The target is a type II toxin-antitoxin system RelE/ParE family toxin from Bacteroidota.

Target sequence: MYKVVMLISAKHDIREAALWYNLQKKELGKKFALKVRQKINLIRKNPYSYTTRYDEVKTAVLDVFPFMIHYKVDEFDKLITIYAVLHTSHNPDMPKQRG

Starting nanobody sequence: QVQLVETGGGLVQAGGSLRLSCVASGGLGSVDAMGWFRQAPGKERDFVAGIYLKTGRTYYQDSVKGRFTISRDNAKNTVYLQMNSLKPEDTAVYYCKALREIDPEDLDYYEVWGRGTLVTVSS

All structures and binding effects described here are computed, not measured.

The first candidate edits the binder's aspartate 106 to glutamate, at a CDR3 position that only grazes target Lys30. Predicted affinity stays about the same. Glu106 makes equally little contact despite its extra length, and the starting design remains the template, the best design so far on which each candidate is built.

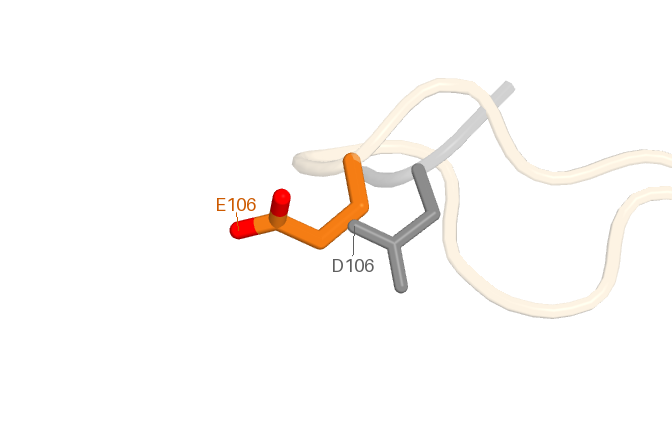
Aspartate 106 to glutamate, with the old side chain gray and the new one orange; target residues, blue in other close-ups, are too distant to appear. Dashes in these pictures mark polar contacts in a single prediction; the description keeps to bonds found in a majority of the models.

In CDR2, glycine 50 to isoleucine adds a side chain where the binder just brushes target Leu23. Predicted binding decreases, and the edit is dropped. The variant cannot be placed reliably on the target, so no contacts explain the loss, though a branched side chain may simply lack room.

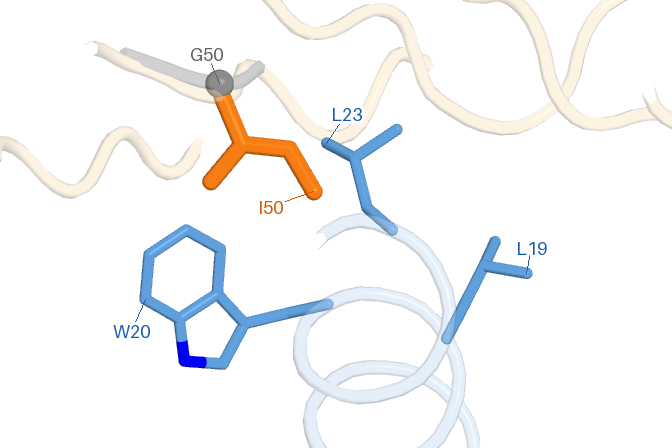
Glycine 50 to isoleucine, laid onto the template's pose beside target Leu19, Trp20 and Leu23.

The next candidate pairs aspartate 106 to glycine with leucine 107 to phenylalanine. Asp106 skims target Lys30, while Leu107 rests against target Ala18 and Lys30. The pair roughly matches the template in predicted binding and is not kept. Phe107 spreads over target Ile14, Arg15, Ala18 and Ala33, but binder Pro104 leaves target Arg15 and binder Thr55 loses its hydrogen bond to target Glu16. The gains and losses may cancel.

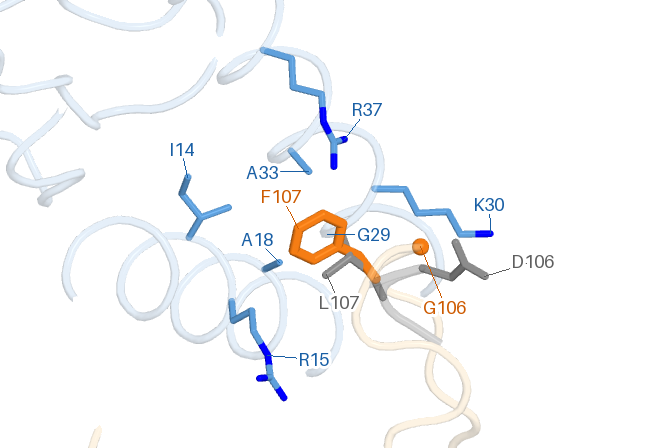
Leucine 107 to phenylalanine and aspartate 106 to glycine, with target residues including Ile14, Arg15, Ala18, Lys30 and Ala33.

Tyrosine 52 to leucine replaces a CDR2 ring lying against target Glu16 and Leu19. The modelled hold on the target is tighter, and this candidate becomes the template. Leu52 keeps both contacts. Binder Asp32 now meets target Leu19, and binder Ala33 reaches target Leu23 as framework Phe37 leaves it. The smaller hydrophobic side chain probably lets CDR1 settle against the target helix.

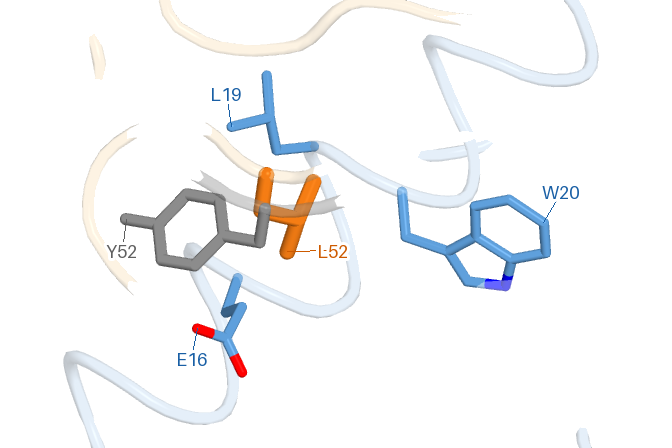
Tyrosine 52 to leucine, with target Glu16, Leu19 and Trp20.

Tyrosine 59 to arginine in CDR2 comes together with glutamate 101 to proline in CDR3. In the template, Tyr59 leans on target Trp20 and Glu101 forms a salt bridge with target Arg15. Predicted affinity improves, and both edits are carried forward. Arg59 stays on target Trp20, which binder Leu52 now also reaches, while Pro101 makes no lasting target contact. Arginine may suit the electron-rich indole and proline may stiffen the loop, but this candidate cannot separate their effects.

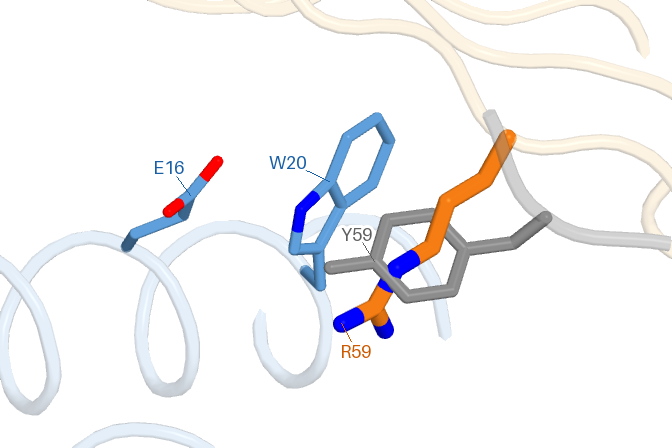
Tyrosine 59 to arginine, with target Glu16 and Trp20.

Leucine 107 to tyrosine alters a residue that touches target Ala18 and Lys30 and hydrogen-bonds through its backbone to target Asn22. The computed outcome is a gain in binding, and the edit joins the template. Tyr107 retains those contacts and adds target Ala33, suggesting that the ring covers more of this shallow nonpolar patch. Phenylalanine also reaches that alanine without a net gain, so the hydroxyl or the different accompanying edits may matter.

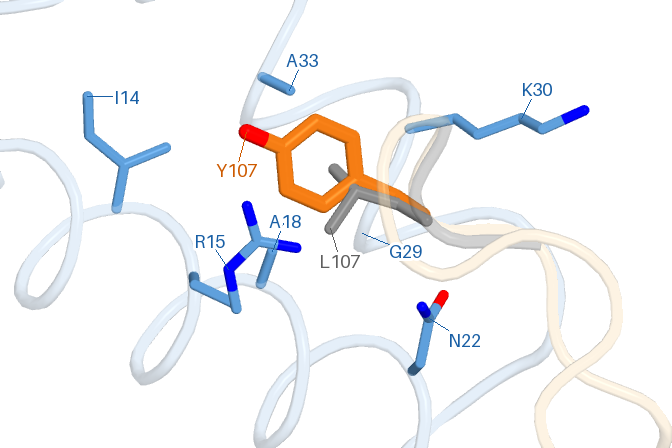
Leucine 107 to tyrosine, with target residues including Ala18, Asn22, Lys30 and Ala33.

Arginine 59 to tyrosine returns the original side chain to the contact with target Trp20, leaving binder Pro101 in place. Predicted affinity goes down, so Arg59 stays. Tyr59 still touches the tryptophan, and binder Phe47 and Thr55 regain contacts, but binder Leu52 loses touch with that ring. This isolates a contribution from arginine, plausibly a cation–π interaction.

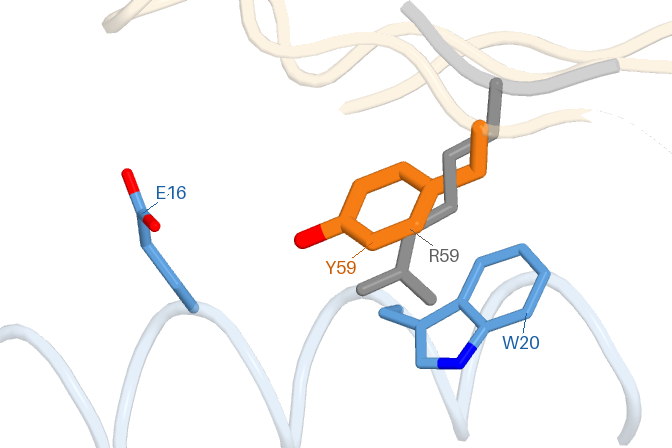
Arginine 59 to tyrosine, with target Glu16 and Trp20.

Aspartate 108 to glutamate lengthens a CDR3 acid that lies against target Lys30. The predicted change in binding is negligible, and the template stands. Glu108 forms a salt bridge with the lysine, but an exposed ion pair competes with water and may add little.

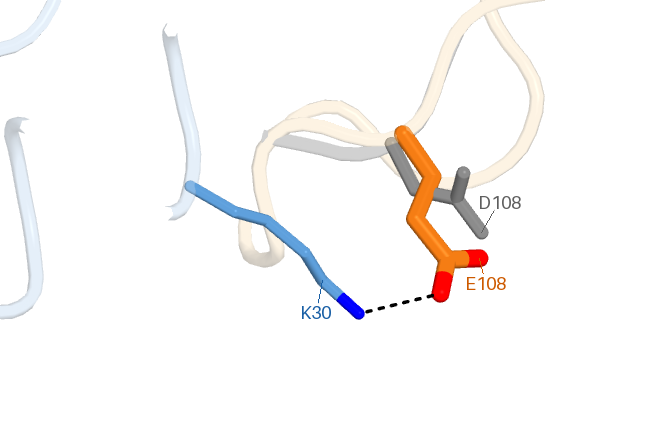
Aspartate 108 to glutamate, with target Lys30.

Aspartate 106 to glutamate comes up again, now in a template where Asp106 forms a salt bridge with target Lys30. The candidate is about level in predicted binding and is set aside. Glu106 hardly reaches the lysine, which suggests that this bridge is also worth little.

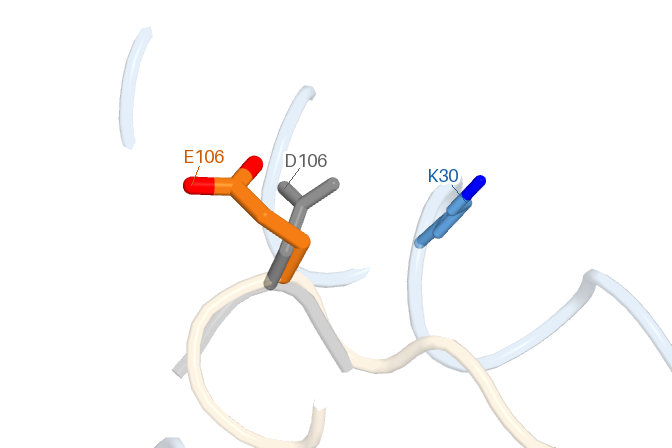
Aspartate 106 to glutamate, with target Lys30.

In CDR1, aspartate 32 to asparagine removes the charge from a residue touching target Leu19. The modelled hold is much as it was, and Asp32 remains. Asn32 makes the same contact, which probably depends more on shape than on charge.

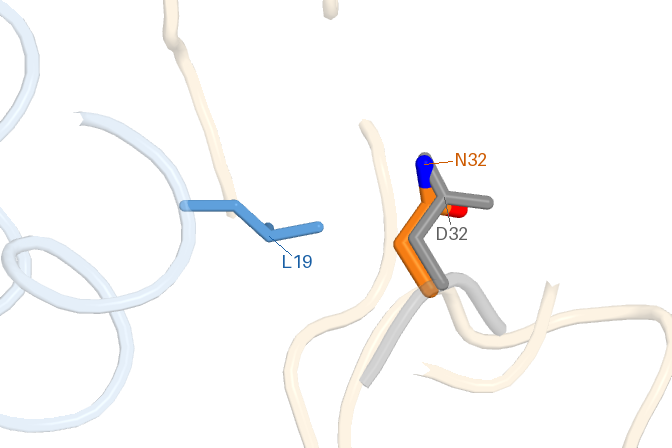
Aspartate 32 to asparagine, with target Leu19.

Arginine 57 to leucine changes a CDR2 residue that runs alongside target Glu16 and pairs with its charge. Expected affinity is essentially conserved, and the template is unchanged. Leu57 still touches the glutamate, although the salt bridge is gone and binder Leu52 no longer contacts that residue. The charge appears dispensable, at least when nonpolar contact remains.

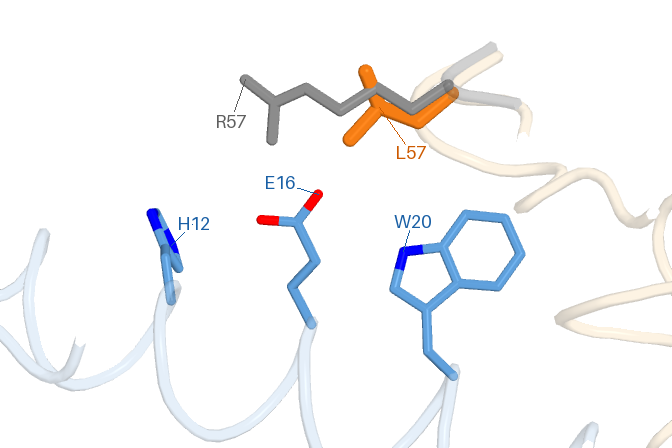
Arginine 57 to leucine, with target His12, Glu16 and Trp20.

Arginine 59 to lysine exchanges one cation for another against target Trp20. In predicted binding the result is a wash, so arginine is retained. Lys59 keeps the contact, supporting the inference that this site favors a long, positively charged side chain.

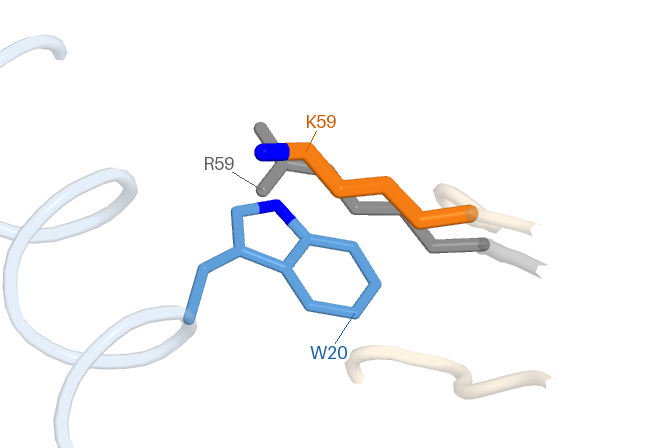
Arginine 59 to lysine, with target Trp20.

Leucine 52 to lysine puts a charge where the leucine sits among target Glu16, Leu19 and Trp20. Predicted affinity falls sharply, and the edit is discarded. Lys52 touches all three and even adds a salt bridge to the glutamate and a hydrogen bond to its backbone. The contacts do not explain the loss; stripping water from a charge in a partly hydrophobic site may cost more than these bonds return.

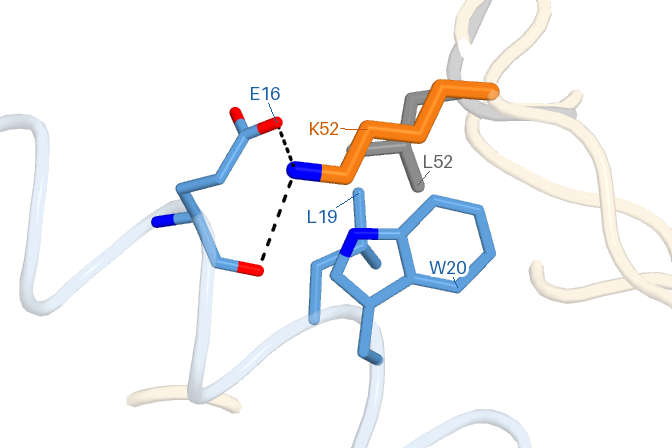
Leucine 52 to lysine, with target Glu16, Leu19 and Trp20.

In CDR3, leucine 99 to tyrosine enlarges a residue resting on target Asn22 and Leu23. Computed binding shows a large decrease, and Leu99 stays. Tyr99 keeps both contacts and hydrogen-bonds to the backbone of target Asn22, but binder Tyr107 loses its own bond to that asparagine and its contact with target Ala18. The ring probably pushes this part of the loop out of place, outweighing contacts gained elsewhere.

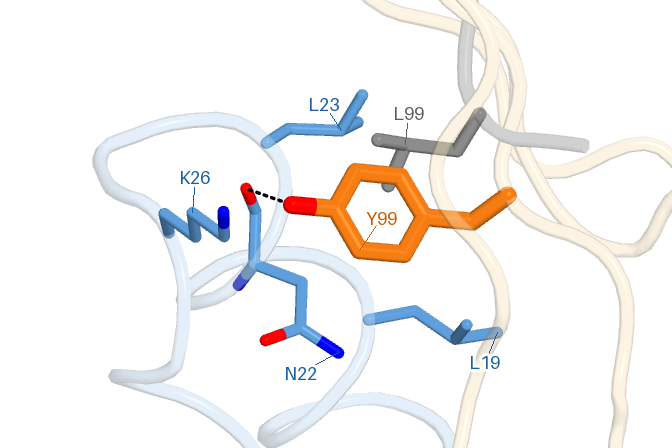
Leucine 99 to tyrosine, with target Leu19, Asn22, Leu23 and Lys26.

Arginine 57 to lysine swaps the binder's salt-bridge partner for target Glu16. The candidate is predicted to bind about as well as the template and is not adopted. Lys57 preserves both the packing and the bridge, consistent with a tolerant position.

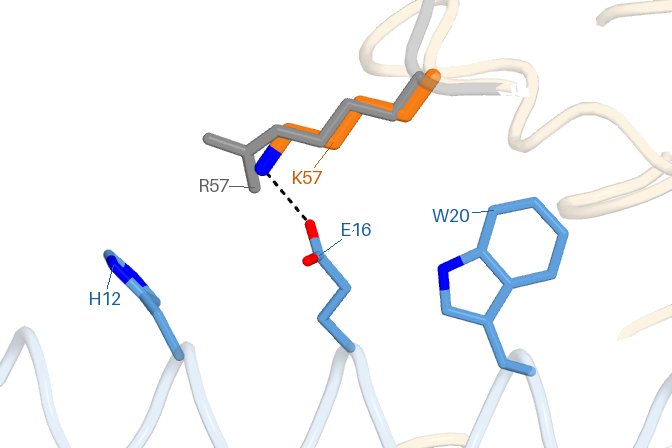
Arginine 57 to lysine, with target His12, Glu16 and Trp20.

Leucine 52 to phenylalanine introduces a ring where the leucine contacts target Glu16, Leu19 and Trp20. The modelled hold is far looser, and Leu52 is kept. Phe52 touches the same residues, but binder Ala33 loses target Leu23, a contact also absent with the original tyrosine. An aromatic ring here seems too bulky to let CDR1 sit closely.

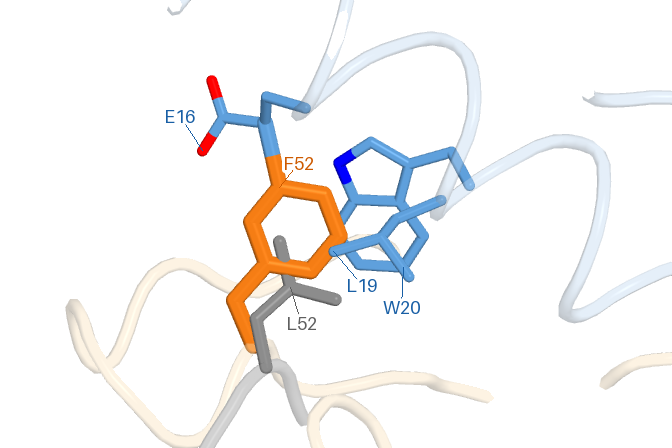
Leucine 52 to phenylalanine, with target Glu16, Leu19 and Trp20.

The best design overall carries tyrosine 52 to leucine, tyrosine 59 to arginine, glutamate 101 to proline and leucine 107 to tyrosine. It is predicted to bind far better than the start, with moderate confidence in the modelled interface.

Final sequence: QVQLVETGGGLVQAGGSLRLSCVASGGLGSVDAMGWFRQAPGKERDFVAGILLKTGRTRYQDSVKGRFTISRDNAKNTVYLQMNSLKPEDTAVYYCKALRPIDPEDYDYYEVWGRGTLVTVSS

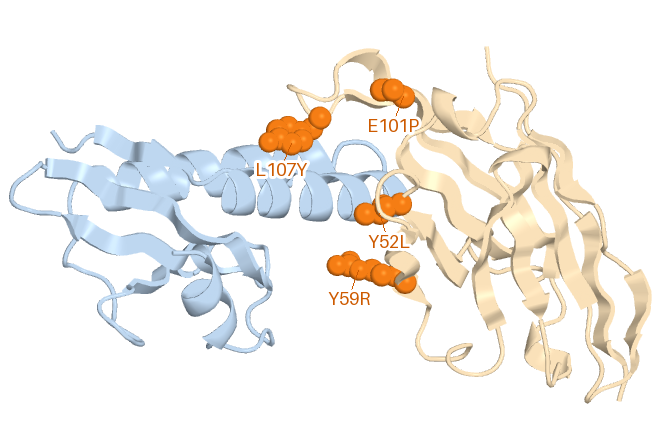
The whole final complex, with the target pale blue, the binder pale orange and the side chains that differ from the start as orange spheres.

The predictions favor a binder that fits closely along the target helix bearing Glu16, Leu19, Trp20, Asn22 and Leu23. Binder positions 52 and 99 both do best with leucine among the residues tried. Position 59 favors arginine or lysine against target Trp20, and position 107 favors tyrosine across target Ala18, Lys30 and Ala33. Binder Pro101 is compatible with this arrangement, though its own contribution is untested.

The binder's charged positions 32, 57, 106 and 108 tolerate the edits tried, and making or breaking their salt bridges scarcely moves predicted affinity. The side chains to avoid are a ring or lysine at 52, tyrosine at 59 or 99, and isoleucine in place of Gly50. At the center of this interface, the predictions favor a well-sized hydrophobic side chain over extra hydrogen bonds or salt bridges.